The starting design was a helical minibinder of 64 residues, modelled with its first and third helices against an S1 RNA-binding domain-containing protein from Actinomycetes. All structures and binding effects described here were predicted by computation, not measured in a laboratory.

Target sequence: MTESVSQRELAFLRTLRRGQVITGTVTEIAGFGVTFVDIGGFTAMINIPELSWRPISHPSDVVSVDQQITAEVLDVDIERRRVPLSLKALQDDPLVELQQRIGRTVTGPVTKAVPFGVFVRVEDDEHGFEGLLHNSEPGERTAEIGDVLTVKIAQVDVTRRRIGLTLAR

Starting binder: PDEITLNEEDSFDQQLEKVYNFLLETGNKDKARKYADELEEQSYKWTYEDHRYFGYFVDLIEAQ

Predicted structure:
Amino acid sequence: MTESVSQRELAFLRTLRRGQVITGTVTEIAGFGVTFVDIGGFTAMINIPELSWRPISHPSDVVSVDQQITAEVLDVDIERRRVPLSLKALQDDPLVELQQRIGRTVTGPVTKAVPFGVFVRVEDDEHGFEGLLHNSEPGERTAEIGDVLTVKIAQVDVTRRRIGLTLAR
Amino acid sequence: PDEITLNEEDSFDQQLEKVYNFLLETGNKDKARKYADELEEQSYKWTYEDHRYFGYFVDLIEAQ
């Protein structure tokens, strides 16, 4: 007569399919970076790589607790009671578009200095892509975080998510 | 030097620099990769950016 919570969740999981587009409400961003989403009969999750095609510093760059979101179901694991979701699956990969700009010159700030070079943001977005300007480049000058450099997009590896830059004078 | 020691109390940037300088000074990419693996054992405390920068560094070691 009365269905248990576990039985109701199992019944709900059986209605889900990989590739299904669903709406849910963000209920928690956990300390280890997983985002939990209430999808109306079960709590699903979004792993960090599925939040955005773009680099992020923290899941809160993309989502907030209590936010309604639309995502694609990546899998339905009935045995483990896990439903991974993806926000980025519903978006075109902007790195593919950036690949069409190889050879173009852009101006952007140095965002990070590492021993082997500097990273420069190559889009006008605070979460824009960064490329590596290797310290072996001819004509390289020493740069500090915040310096604005003019660089050329030399390489875009979509699979590895790598952007290589050269210095434009 | 033919060996380095990574200090877990040093920042990600400091430890990364140590491994990079070892690679430059010795050319020993197999050992540098081993030290990078040792550094990666601390990845539970890295920022999301640290993970990305580490990925570029590993690619640099393995590209030859």

On the binder's first helix, D13 formed a salt bridge with target K112, E17 lay against P115, and Y20 covered P115 and F116 in a target loop. The third helix set Y53, Y56, F57 and L60 against that loop and the neighboring strands, while its R52 and D59 paired with opposite charges on the target. Near the start of that helix, binder Y48 and E49 reached target I48 and S57, respectively.

The first step made the edit Y56E. Binder Y56 had rested against target F116, F119, L132 and R162 and hydrogen-bonded to the backbone of I163. The predicted outcome for binding was a steep decline, so the starting design remained the current lead. The variant could not be placed reliably, probably because a short, charged side chain was a poor substitute for a ring on this largely nonpolar surface.

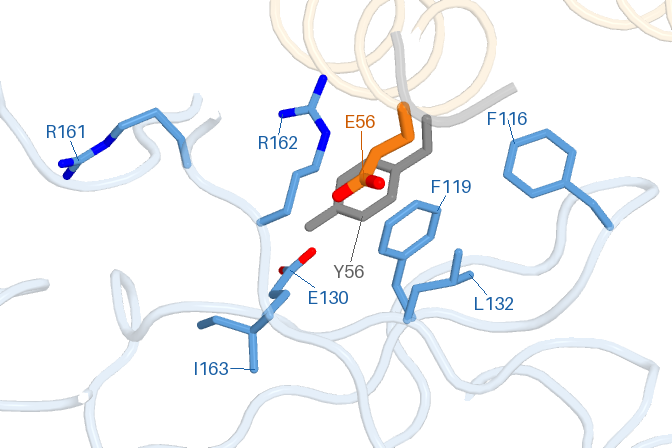
Y56E, with the old side chain in gray, the new one in orange, and target residues including F116, F119, L132 and R162 in blue. These views use one predicted model apiece and draw its polar contacts as dashes; the text counts only contacts that most of the models share.

Next came L60F, at a third-helix leucine that touched target F116 and H134. As I read the prediction, this was a gain for binding, and the variant became the current lead. F60 touched F116 but no longer H134, and binder L16 picked up target P115. An aromatic ring may have fitted F116 better than leucine did.

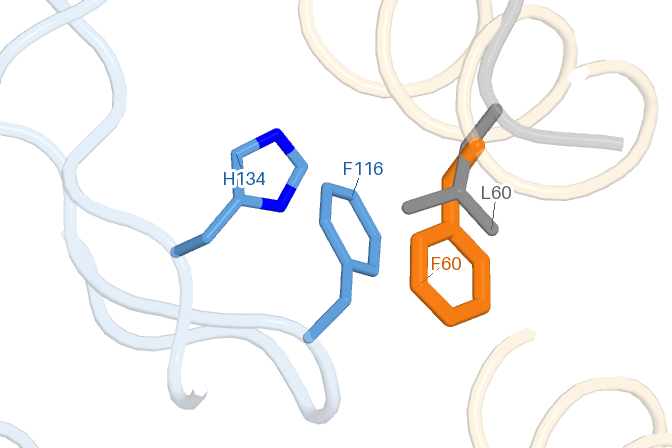
L60F beside target F116 and H134.

Y20E replaced the first-helix tyrosine that covered target P115 and F116 and, in the current lead, hydrogen-bonded to N135. With this edit, the complex was expected to form far less readily, and tyrosine stayed. No dependable arrangement emerged, which suggested that a carboxylate could not replace a ring against proline and phenylalanine.

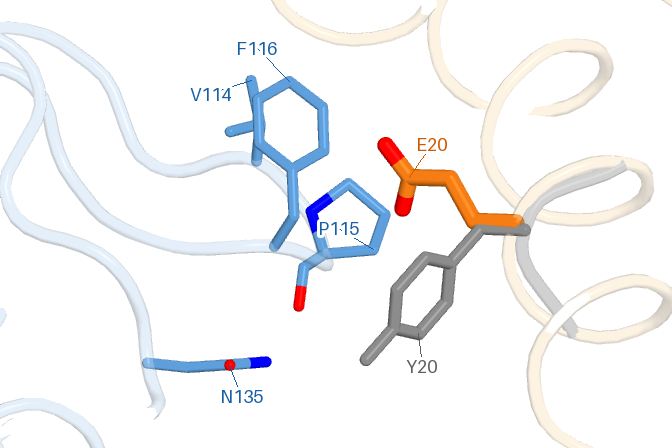
Y20E laid onto the earlier pose, near target P115, F116 and N135.

L16F enlarged a first-helix leucine that by then touched target P115 and F116. Its computed consequence for complex formation was a large loss, and it was dropped. The binder's position became uncertain, perhaps because a rigid ring did not fit where leucine had.

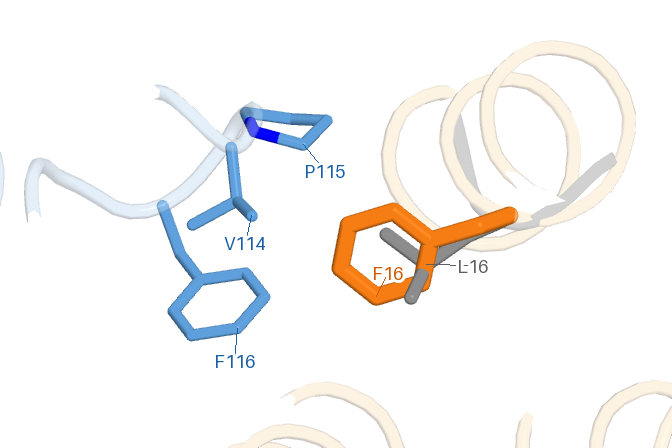
L16F overlaid on the earlier pose, with target V114, P115 and F116.

F57V put a small, branched residue in place of a third-helix ring that leaned on target F116. The variant lost much of its predicted affinity and was set aside. It had no trustworthy placement; valine may have been too short to reach F116, and it also suits helices poorly.

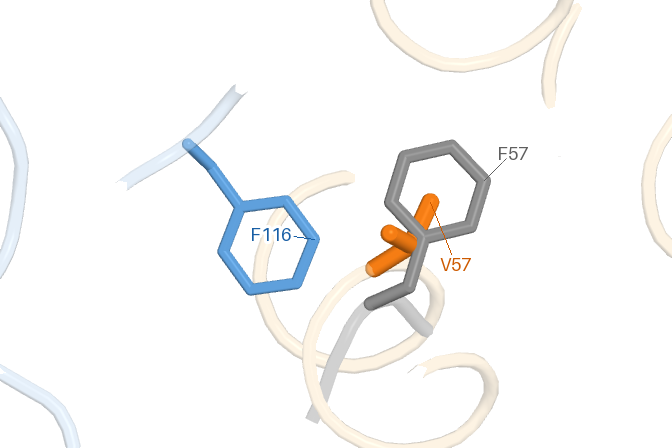
F57V superimposed on the earlier pose, beside target F116.

The next step made a double edit, Y20W/D59N. Binder Y20 had met target P115, F116 and N135, and binder D59 had formed salt bridges with R160 and R162. The modelled outcome for binding was a sharp decline, and neither edit was kept. No convincing complex emerged. Extra bulk, the missing hydroxyl or the lost charge could each have contributed.

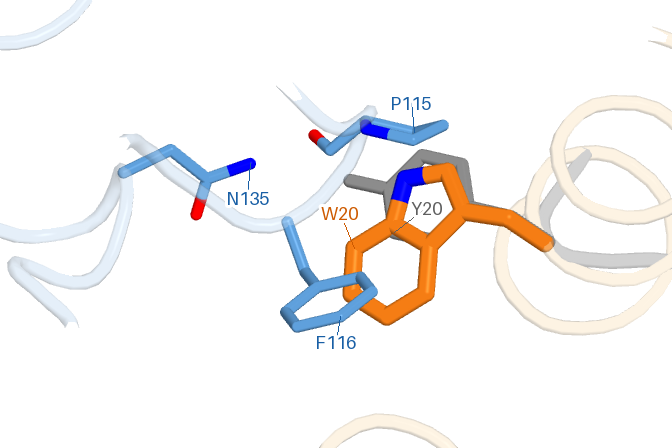
Y20W laid onto the earlier pose, with target P115, F116 and N135.

L24M changed a first-helix residue that had no lasting contact with the target. To my eye, the prediction was a plain gain for binding, and the current lead became L24M/L60F. M24 made no lasting contact either, and binder L16 let go of target F116, so the contacts did not explain the improvement.

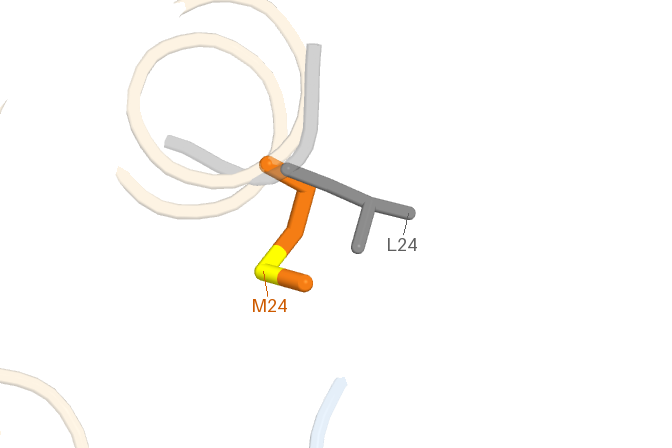
L24M, with no target residue close enough to be drawn.

D13Q/Y48S altered both binding helices, where D13 had paired with target K112 and Y48 had lain against target I48. Given these edits, the complex was predicted to form much less readily, and both were discarded. Q13 hydrogen-bonded to K112 and the backbone of target A113, while S48 only grazed I56. Binder E49 lost target S57, though F60 regained H134. The cost may have come from losing the salt bridge, the ring or both.

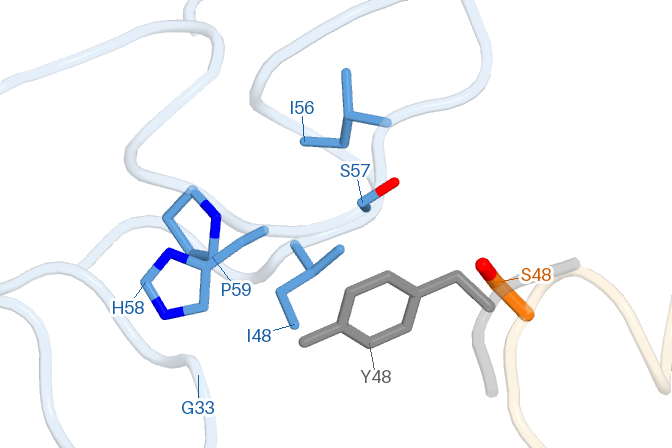
Y48S among target I48, I56 and S57.

R52M removed a third-helix arginine that touched target P55 and formed a salt bridge with E130. The predicted consequence for complex formation was little difference, and the current lead stood. M52 merely brushed E130, so the salt bridge from this position seemed dispensable.

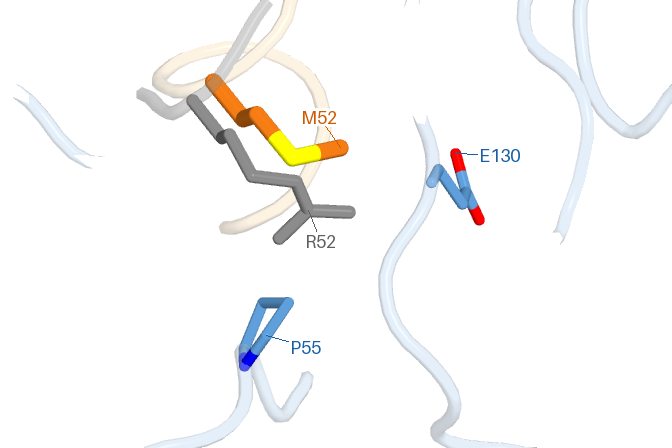
R52M near target P55 and E130.

Y20R returned to the tyrosine over target P115 and F116, now hydrogen-bonded to the P115 backbone as well as N135. This variant lost a great deal of modelled affinity and was not retained. It found no well-defined position, suggesting that arginine's length and hydrogen-bond donors could not reproduce tyrosine's fit.

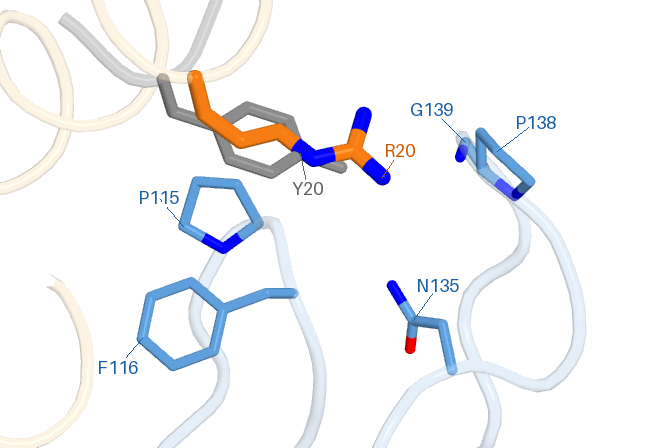
Y20R with target P115, F116 and N135.

The edit N7S was then made in a binder loop, at a residue with no persistent target contact. The computed outcome for binding was essentially no change, and N7 stayed. Serine did not engage the target either, which probably explained the indifference.

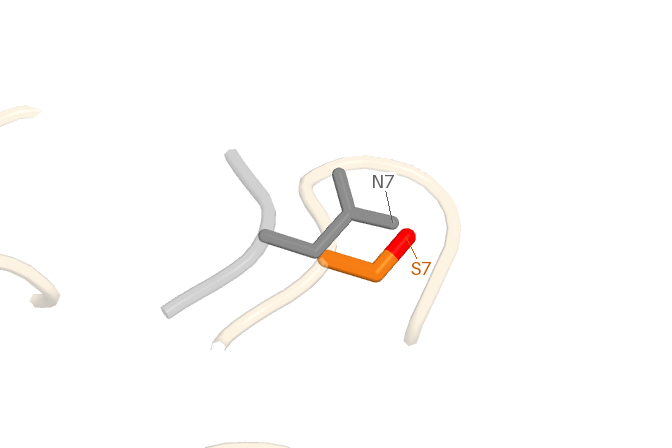
N7S, with no target residue near enough to show.

N28D/E49S combined an edit at a binder loop residue clear of the target with one at E49, which touched and hydrogen-bonded to target S57. As I saw it, the pair was a non-event for predicted binding, and it was not carried forward. Neither new residue held on to the target, so the S57 contact appeared to be worth little.

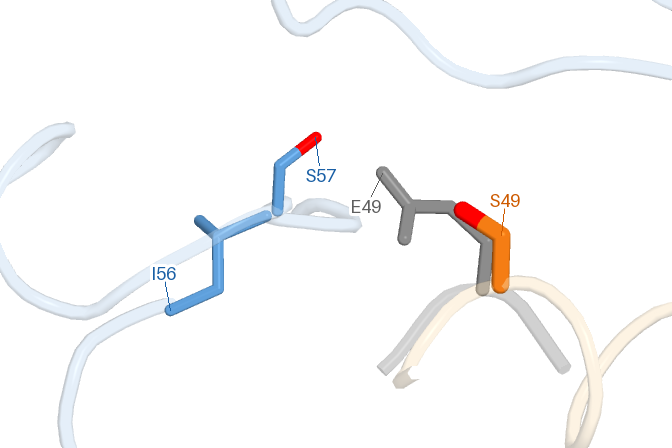
E49S beside target I56 and S57.

E49K/R52N changed neighbors on the third helix, where E49 had engaged target S57 and R52 had engaged P55 and E130. With both edits, the complex was expected to form more readily, and they joined the current lead. K49 took over the salt bridge with E130, K49 and N52 both touched P55, and binder Y48 gained target P49. The positive charge may have been better placed at position 49, but neither edit was tried alone.

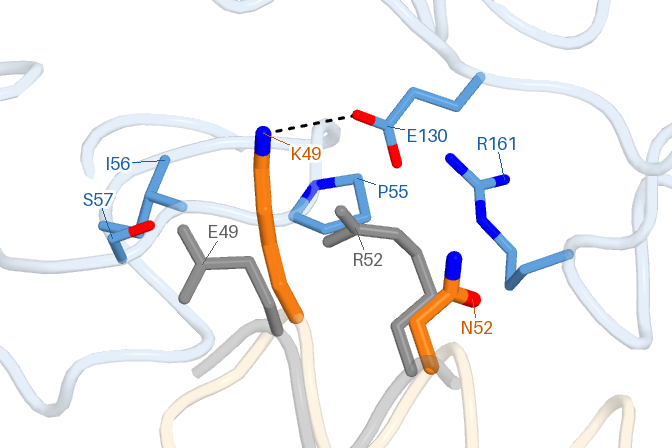
E49K/R52N with target P55, S57 and E130.

Y20V/D59Q replaced the binder's tyrosine at target P115, F116 and N135, together with its aspartate at R160 and R162. The modelled consequence for complex formation was a heavy loss, leaving the current lead unchanged. The binder could not be positioned with any certainty. Losing the ring and neutralizing the acid were both plausible causes, and this step could not separate them.

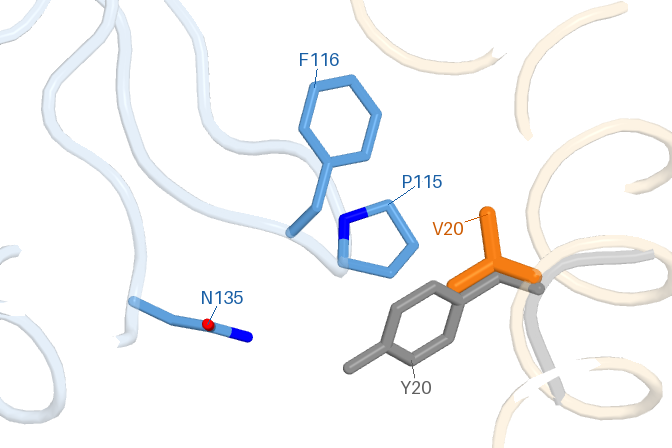
Y20V overlaid on the earlier pose, near target P115, F116 and N135.

Y56D exchanged the tyrosine that spanned target F116, F119, L132 and R162 and bonded to the I163 backbone. The variant's predicted affinity fell far, so Y56 remained. D56 still met F119 and L132 and formed a salt bridge with R162, but it lost F116 and I163, and binder N52 left target P55. As with glutamate, an acid apparently could not make up for the ring and its hydroxyl.

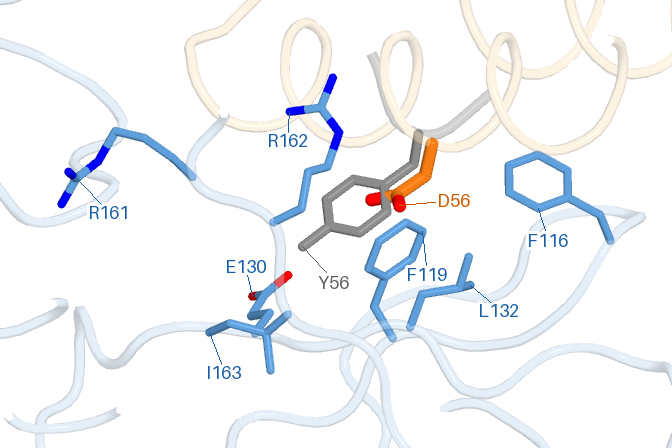
Y56D among target F116, F119, L132, R162 and I163.

Another step made the edit L16Y, at a leucine that now touched only target P115. The predicted outcome for binding was a severe decline, and leucine was kept. Y16 reached target V114, P115 and F116, and binder Y48 gained R54 and P55. However, binder Y20 lost its bond to the P115 backbone, Y56 lost F116, and N52 lost P55. Taken with L16F, this suggested that a ring here disturbed more valuable contacts than it added.

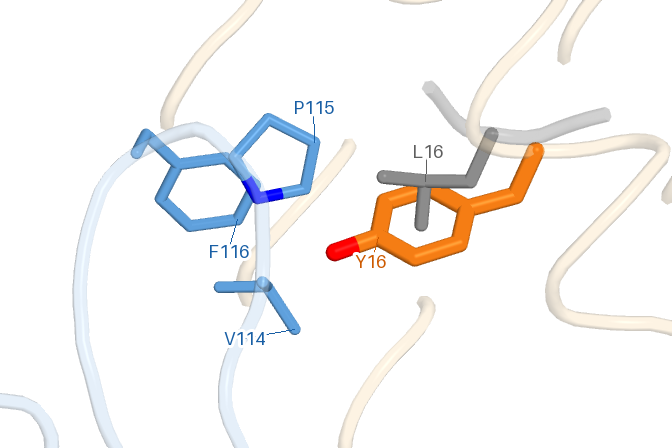
L16Y beside target V114, P115 and F116.

G55D added a side chain to the third-helix glycine whose backbone hydrogen-bonded to target R162. On my reading, it made no real difference to computed binding, and glycine stayed. D55 only skimmed R162, without the backbone bond, so any charge attraction may simply have offset what was lost.

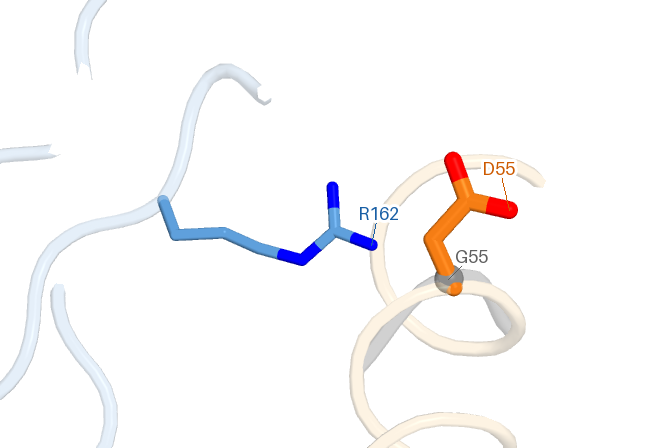
G55D next to target R162.

Y20M put a flexible, nonpolar chain in place of the tyrosine that covered target P115 and F116 and bonded to N135 and the P115 backbone. After this edit, the complex was predicted to form far less readily, and the current lead held. M20 touched target V114, P115 and F116 but made no hydrogen bonds. Binder M24 gained P115, while L16 and E17 lost it and Y48 lost I48. Nonpolar contact alone seemed insufficient here.

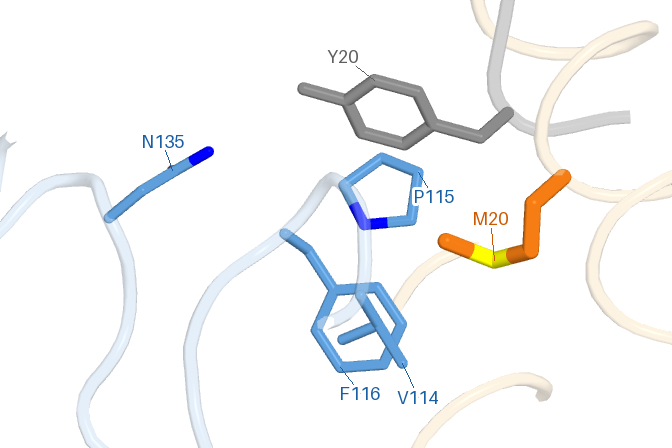
Y20M with target V114, P115, F116 and N135.

F57H swapped the binder's phenylalanine against target F116 for a smaller, more polar ring. Its computed consequence for complex formation was a large loss, and it was not adopted. H57 touched target V114 and F116, but the binder shifted: L16 and E17 left P115, and Y20 lost its bond to that residue's backbone. Together with F57V, this implied that a large, nonpolar ring helped seat the binder.

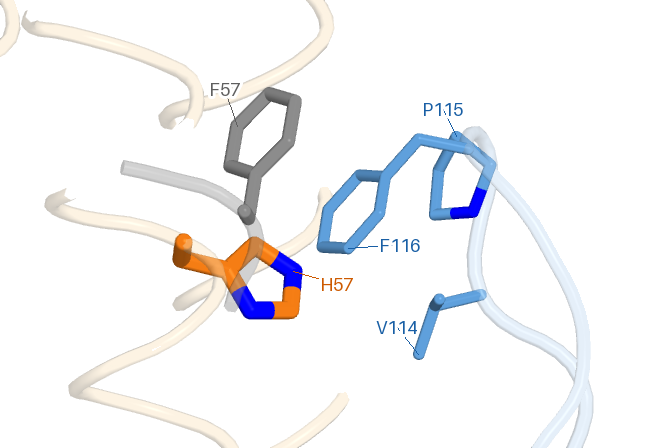
F57H near target V114, P115 and F116.

The best design overall was L24M/E49K/R52N/L60F. Its interface was modelled with confidence, and its predicted binding was far better than that of the start.

Final binder: PDEITLNEEDSFDQQLEKVYNFLMETGNKDKARKYADELEEQSYKWTYKDHNYFGYFVDFIEAQ

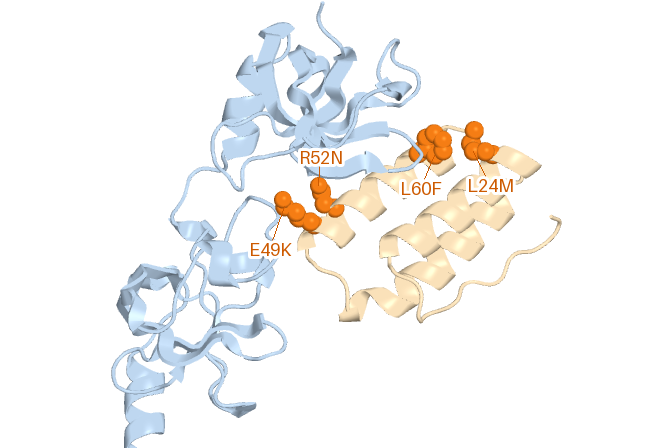
The whole final complex, with the target in pale blue, the binder in pale orange, and the side chains that differ from the start as orange spheres.

For this target, the predictions favored a binder that closely surrounded the P115 and F116 loop and covered the adjoining strands. Binder positions 20 and 56 called for tyrosine, which offered both a ring and hydrogen bonding. Positions 57 and 60 did best with phenylalanine against target F116, and position 16 with leucine. Toward the edge, the predictions favored binder K49, paired with target E130, together with N52, and they preferred M24 for reasons the contacts did not show. Binder D13, Y48 and D59 looked worth keeping for target K112, I48 and the R160 and R162 pair, respectively, although each was only changed alongside another edit. Positions 7, 28 and 55 tolerated the substitutions tried. The choices to avoid, by these predictions, were an acid at 56, an aromatic ring at 16, a smaller or more polar residue at 57, and any of the replacements tried for Y20.